# Reading a minibinder's interface with a DUF433 protein

The target was a DUF433 domain-containing protein from Chloroflexota. Its binding site combined arginine-bearing loops, a stretch containing tyrosine and histidines, and a helix with both hydrophobic and charged side chains.

Target sequence: MDTIISINLISTNPAVRSGRPCIAGTTIEVSAIVIAKIVHMQTPDEIAVDYHLTLAQVYAALAYYYDHKAEIDEQIAAQNAIADAFKEKRIGSRHSPLFG

Starting binder, 67 residues: PSPAERDAMLARAERIIDAIIDGFGPAEADLLDDLRDFIRQVRRRPNGFRMPFRRHHQLLLEWVLDQ

Folding the sequences together gives this model.
Amino acid sequence: MDTIISINLISTNPAVRSGRPCIAGTTIEVSAIVIAKIVHMQTPDEIAVDYHLTLAQVYAALAYYYDHKAEIDEQIAAQNAIADAFKEKRIGSRHSPLFG
Amino acid sequence: PSPAERDAMLARAERIIDAIIDGFGPAEADLLDDLRDFIRQVRRRPNGFRMPFRRHHQLLLEWVLDQ
């Protein structure tokens, strides 16, 4: 009979990021680590340095993502939709791009 | 913009968020708070490493600076 050993590095709290999964003890979302790895092609070592995390924390976020992919993907899409709604409220105004 | 100009723009965005965030409902305030945390992270570590700009952060930052 296997005894399950918990790695307690990913947590949810209703008061933190509306209950979205974070690195335990931080406001750094699993989705942020996922985007850094998949979209920006950063290595786990680079992510750990940039976010001041251990490799264990970074790999825990990635493992959580692959075990909960649909949940995290949906959260990313919902955040993008909210941001799009902010931009749609801007009438007639467009400034030069700040970042490229 | 130069690193100093970029930092000045991020500082201004942080101040704008501080001034307006209490006027929004929970979903919008959460997103603004998340952007504010991201800005603080970028400002602490502007060492040439490309910070991972999430799409919603970029869109929201542009909106904030337009206010």
């Amino acid at each position: 009979m296997d005894t399950i050993i918990s790695i307690n590095l990913i947590s949810t709290n209703p008061a933190v990021r509306s209950g979205r999964p974070c690195i335990a003890g931080t406001t750094i979302e699993v989705s942020a680590i996922v985007i850094a790895k998949i979209v920006h092609m950063q290595t786990p070592d680079e992510i750990a340095v940039d976010y001041h995390l251990t490799l264990a924390q970074v790999y825990a976020a990635l493992a959580y993502y692959y075990d909960h992919k649909a949940e995290i993907d949906e959260q990313i899409a919902a955040q993008n939709a909210i941001a799009d709604a902010f931009k749609e409220k801007r009438i007639g105004s467009r400034h030069s791009p700040l970042f490229g | 913009p130069s690193p100093a100009e970029r930092d000045a723009m991020l500082a201004r965005a942080e101040r704008i968020i501080d001034a307006i965030i209490d006027g929004f409902g929970p979903a919008e305030a959460d997103l603004l708070d998340d952007l504010r945390d991201f800005i603080r992270q970028v400002r602490r570590r502007p060492n040439g490493f490309r910070m991972p700009f999430r799409r919603h952060h970029q869109l929201l930052l542009e909106w904030v600076l337009d206010q």

All structures and all effects of sequence changes described here were computed, not measured. Each trial edited the incumbent, the best design so far, and was compared with it.

At the start, the binder's Phe24, Leu32, Leu60 and Trp63 gathered around target Phe86, while aspartates on binder helix 2 paired with target Arg17 and Arg20.

## The binder's connecting loop and its flanking helices

In trial 1, introducing Arg45→Leu left predicted affinity about the same. The loop arginine had rested against target Asp50 and hydrogen-bonded to its backbone. A leucine side chain cannot make that bond, but the variant could not be placed reliably, so its contacts remained unknown. The starting design stayed the incumbent.

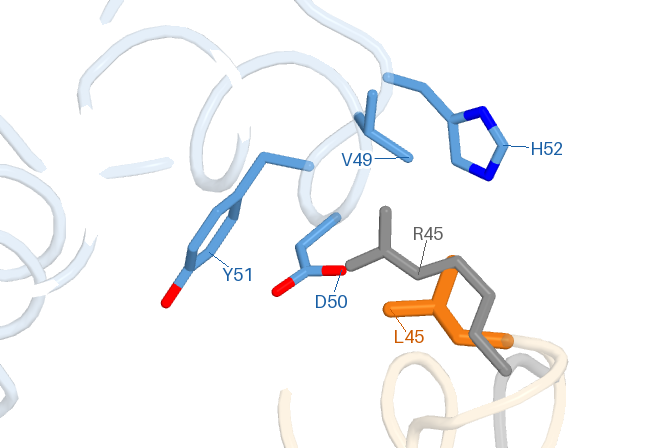
Arg45→Leu is overlaid on the earlier pose near target Asp50 and Tyr51, with the old side chain gray, the new one orange and target residues blue. These views use one predicted model apiece and draw its polar contacts as dashes; the text counts only contacts that most of the models share.

Carrying Leu31→Ser in trial 2, the binder was expected to attach about as firmly as before. On helix 2, leucine had lain against target Gln79, Ile82 and Ala83, whereas the small, polar serine only grazed Ile82. The contacts did not explain why this loss was tolerated. The edit was not kept.

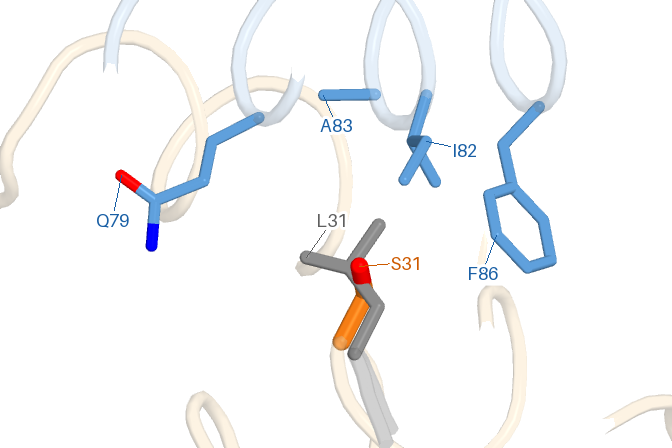
Leu31→Ser is shown beside target Gln79, Ile82, Ala83 and Phe86.

In trial 3, Ala27→Arg + Arg45→Gln + Leu60→Pro rendered the design a weaker predicted binder than the incumbent. Binder Ala27 had skimmed target Ile82, binder Arg45 had met target Asp50, and binder Leu60 had leaned on target Phe86. No dependable pose emerged for the variant. Proline may have disrupted helix 3, since it lacks the backbone hydrogen a helix uses, but no edit was isolated. All were dropped.

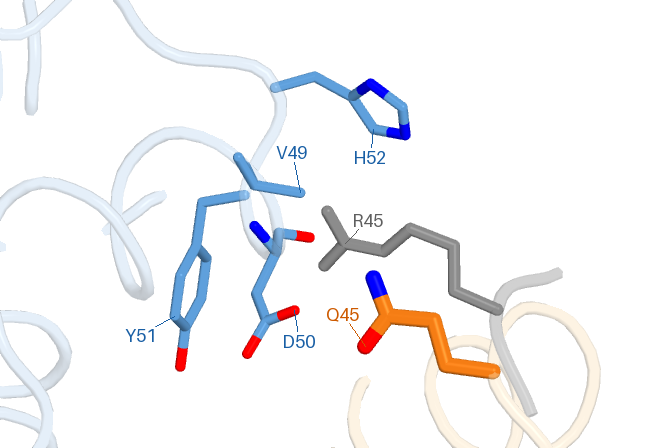
Arg45→Gln is overlaid on the earlier pose near target Val49, Asp50, Tyr51 and His52.

With Phe53→Leu applied in trial 4, modelled binding was roughly maintained. Both side chains only brushed target His40 from the loop, suggesting that the aromatic ring contributed little. Neighboring binder Pro52 gained contact with target Gln42, but the incumbent stood.

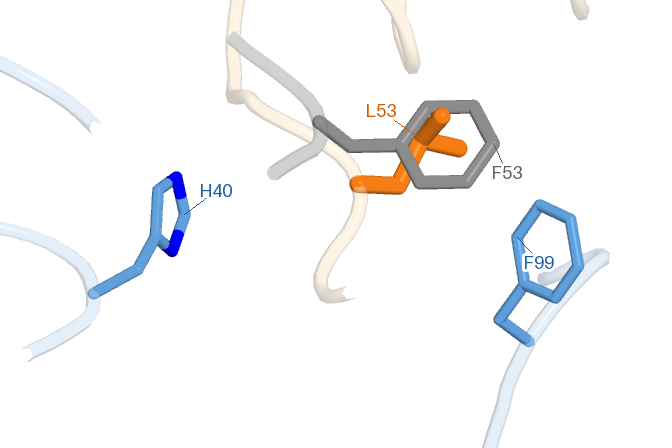
Phe53→Leu is shown with target His40 and Phe99.

Trial 5 looked at Gln41→Arg + Arg54→Ala, and the prediction was much stronger binding. On helix 2, glutamine had hardly reached target Ile28 and Tyr51, while the longer arginine settled against Ile28. In the loop, alanine preserved the old arginine's contact with target Ile35. Binder Phe24 and Trp63 also picked up target Lys89, with Trp63 hydrogen-bonding to its backbone. Longer reach at one position, or less bulk and charge beside a hydrophobic residue at the other, could have helped. The pair was carried forward without either earning separate credit.

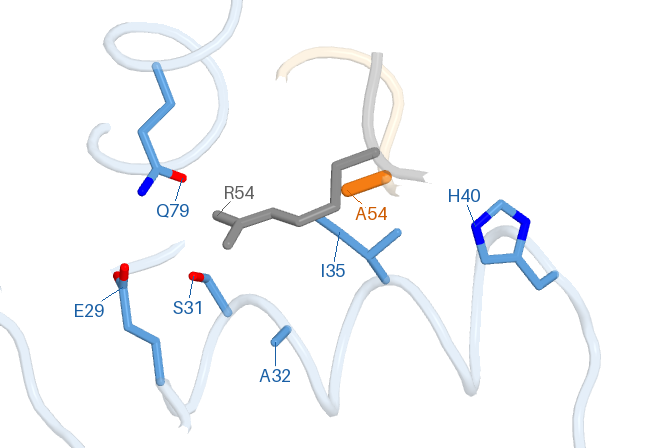
Arg54→Ala is shown among target residues including Ile35, His40 and Gln79.

## The Arg17 patch and the target's Phe86 helix

In trial 6, introducing Asp34→Trp sharply lowered predicted affinity. The helix 2 aspartate had formed a salt bridge with target Arg17, although it sat near the like charge of target Glu29. Tryptophan still touched Arg17 and hydrogen-bonded to Glu29, but gave up the bridge. Elsewhere, binder Leu31 lost target Gln79, and contacts with target Lys89 thinned, despite polar gains along helix 3. The large ring plausibly disturbed how the binder sat. It was discarded.

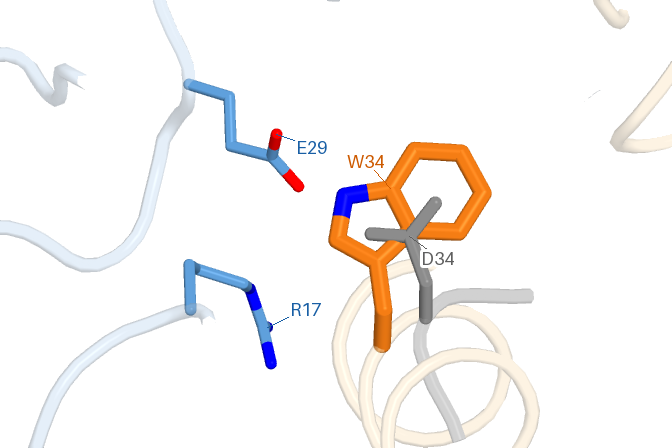
Asp34→Trp is shown with target Arg17 and Glu29.

Carrying Leu59→Thr in trial 7, the binder was predicted to attach far more firmly. On helix 3, leucine had contacted target Ala83, while threonine met both Ala83 and Lys87. Relative to the incumbent, binder Arg55 gained a salt bridge to target Asp84, and binder Glu62 to target Lys87, although the Lys89 contacts from trial 5 disappeared. A smaller, more polar side chain may have let the helix settle against this charged surface. Thr59 joined the incumbent.

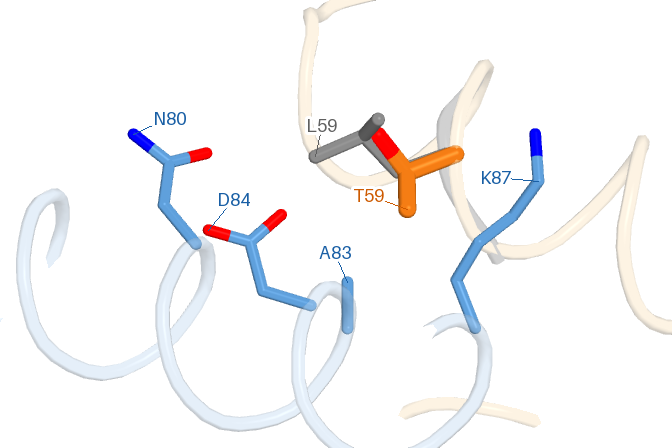
Leu59→Thr is shown beside target Asn80, Ala83, Asp84 and Lys87.

In trial 8, Asp34→Ser made the design a stronger predicted binder. Serine stayed against target Arg17, giving up the salt bridge but removing the negative charge beside target Glu29. Binder His56 gained a hydrogen bond to target Asn80, while binder Pro52 left target Gln42. Since tryptophan had also removed the charge, the likely advantage was being neutral and small together. Ser34 was kept.

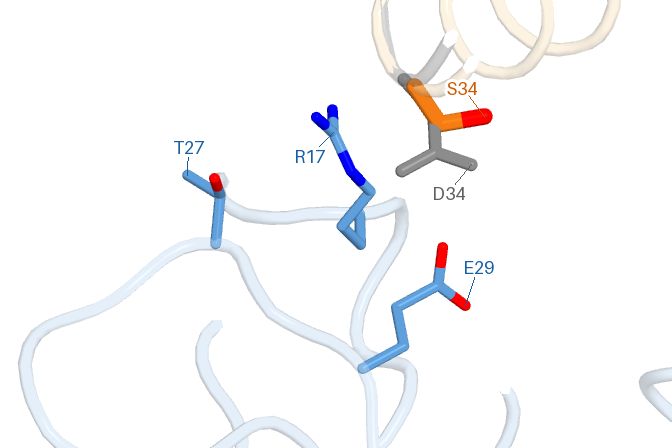
Asp34→Ser is shown with target Arg17, Thr27 and Glu29.

With Ser34→Glu applied in trial 9, computed binding was reduced. Glutamate still touched target Arg17 and added a hydrogen bond to target Gln79, but returned a negative charge to the vicinity of target Glu29. Binder Phe24 and Trp63 gained contacts, whereas binder Arg45, Met51 and His56 lost interactions with target Asp50, Tyr51 and Asn80, respectively. Repulsion and these losses apparently outweighed the gains, and serine stayed.

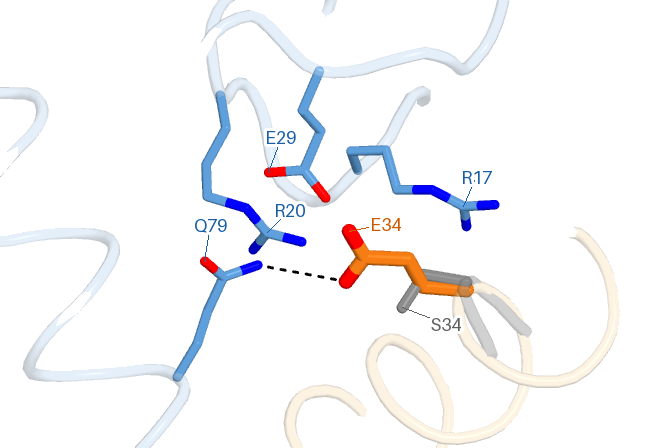
Ser34→Glu is shown with target Arg17, Arg20, Glu29 and Gln79.

## The binder's C-terminus and the middle of helix 2

Trial 10 examined Gln67→Asp, and the prediction was essentially unchanged binding. The terminal glutamine had only glanced off target Arg90. Aspartate found no lasting partner, despite a charge complementary to that arginine, and was not retained.

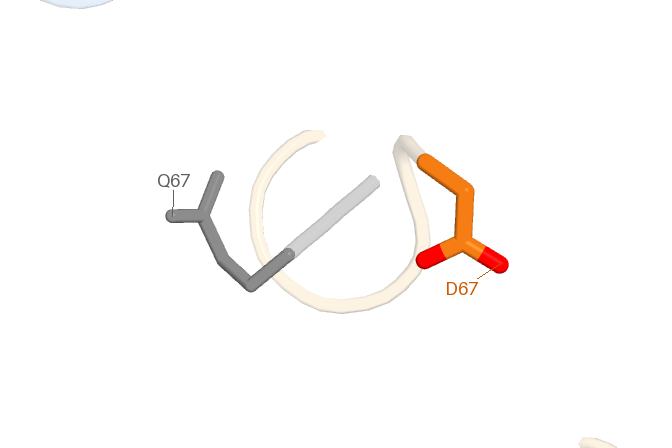
Gln67→Asp is shown with the old binder overlaid on the new pose and no target residue near enough to draw.

In trial 11, introducing Ser34→Ala + Phe38→Ile greatly lowered predicted affinity. Alanine remained against target Arg17, but isoleucine lost the phenylalanine's light touch on target Tyr51. On helix 3, binder Glu62 lost its bridge to target Lys87, and binder Trp63 left target Lys87 and Arg90, though binder Phe24 and Pro52 gained contacts. Either the missing hydroxyl or the swap of a flat ring for a branched side chain could have shifted the interface. Neither edit was tested alone, and both were dropped.

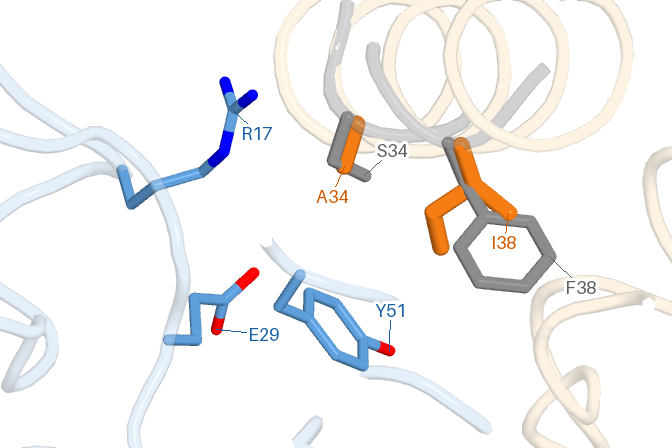
Ser34→Ala + Phe38→Ile is shown with target Arg17, Glu29 and Tyr51.

Carrying Asp66→Pro in trial 12, the binder was expected to hold on about equally well. In this incumbent the aspartate made only marginal contact with target Arg90, as did its replacement. At the end of helix 3, proline probably had little structure to disrupt. The incumbent was unchanged.

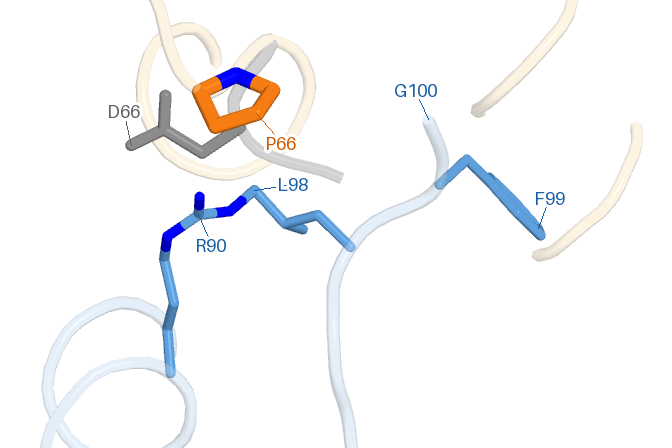
Asp66→Pro is shown near target Arg90, Leu98, Phe99 and Gly100.

## Polar contacts and the Phe86 cluster

In trial 13, Asp33→Glu + Arg55→Tyr + Glu62→Asp rendered the design a stronger predicted binder. On helix 3, tyrosine kept the arginine's contact with target Asn80 and replaced its salt bridge to target Asp84 with packing and a hydrogen bond. Binder positions 33 and 62 lost their bridges to target Arg17 and Lys87, respectively.

Elsewhere, binder Phe24, Phe38 and Pro52 gained packing against target Ile91, Tyr51 and Gln42, in that order, while further polar links disappeared, including binder Asp30's bridge to target Arg17. Improved packing may have more than repaid the lost charge pairs, though the gain could not be assigned to one edit. All three entered the incumbent.

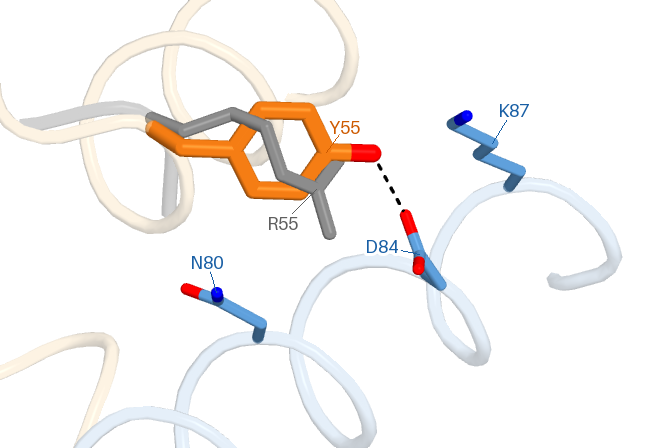
Arg55→Tyr is shown beside target Asn80, Asp84 and Lys87.

With Arg45→Ser applied in trial 14, predicted binding held about level. The loop arginine had stretched across target Val49, Asp50 and His52, hydrogen-bonding to the Val49 backbone, while serine made no persistent contact. Together with trial 1, this suggested that a well-connected side chain could still be dispensable. The edit was not adopted.

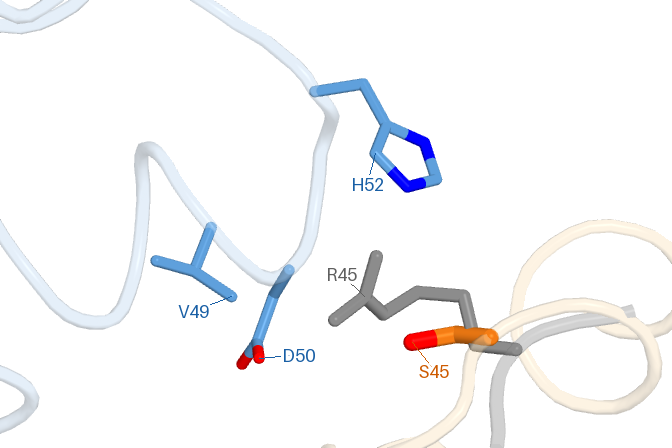
Arg45→Ser is shown with target Val49, Asp50 and His52.

Trial 15 looked at Leu32→Met, and the prediction was little change in binding. Both hydrophobic side chains reached target Phe86 from helix 2, which probably explained the tolerance. Binder Glu28 lost its bridge to target Lys89, and binder Trp63 lost its contact with target Lys87 and its hydrogen bond to target Lys89, without evident cost. Leucine remained.

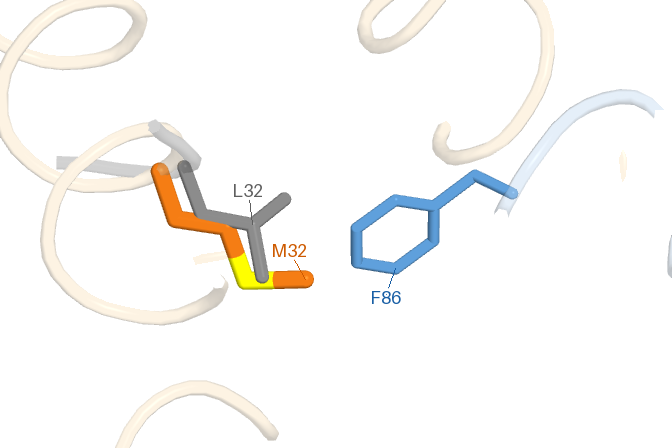
Leu32→Met is shown against target Phe86.

In trial 16, introducing Glu33→Gln kept modelled affinity about where it was. Charged or neutral, this helix 2 residue scarcely reached target Arg17, so its charge seemed unimportant here. Binder Trp63 lost contact with target Lys87, and the incumbent stood.

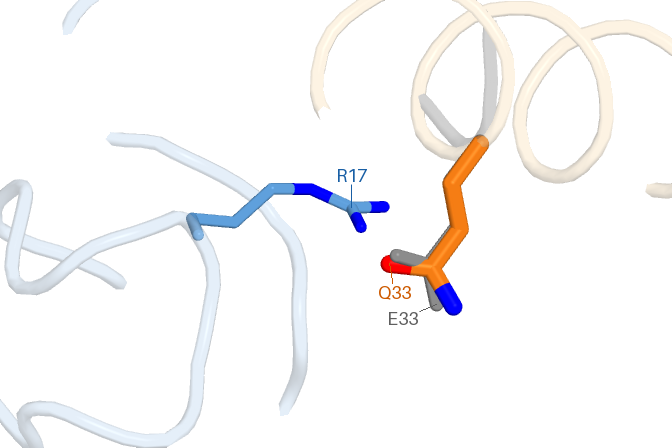
Glu33→Gln is shown near target Arg17.

## The whole interface

The best design was the incumbent from trial 13, predicted to bind far better than the start and modelled with a confident interface. It carried Asp33→Glu + Asp34→Ser + Gln41→Arg + Arg54→Ala + Arg55→Tyr + Leu59→Thr + Glu62→Asp.

Final binder: PSPAERDAMLARAERIIDAIIDGFGPAEADLLESLRDFIRRVRRRPNGFRMPFAYHHQTLLDWVLDQ

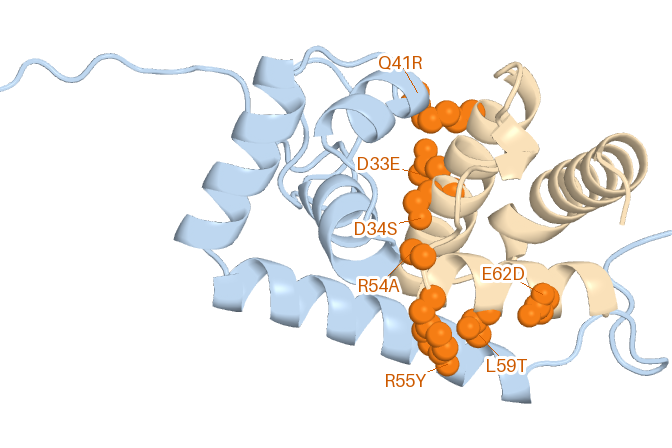
The final complex is shown with the target pale blue, the binder pale orange and side chains that differ from the start as orange spheres.

The predictions favored a binder that surrounded target Phe86 with aromatic or aliphatic side chains at positions 24, 32, 60 and 63, and offered acids at 30 and 37 to target Arg20 and Arg17. That picture rested mostly on modelled contacts. The clearest single-edit evidence supported small polar residues: threonine at binder position 59, against target Ala83 and Lys87, and serine at binder position 34, near target Arg17 and Glu29.

Grouped edits supported a long arginine at binder position 41 reaching target Ile28 and Tyr51, a compact alanine at 54 on target Ile35, and a hydrogen-bonding tyrosine at 55 against target Asp84. Binder positions 31, 45, 53, 66 and 67 tolerated the single edits tried. The predictions disfavored bulk or negative charge at binder position 34, the Ala34 and Ile38 combination, and the set of edits that put proline inside helix 3.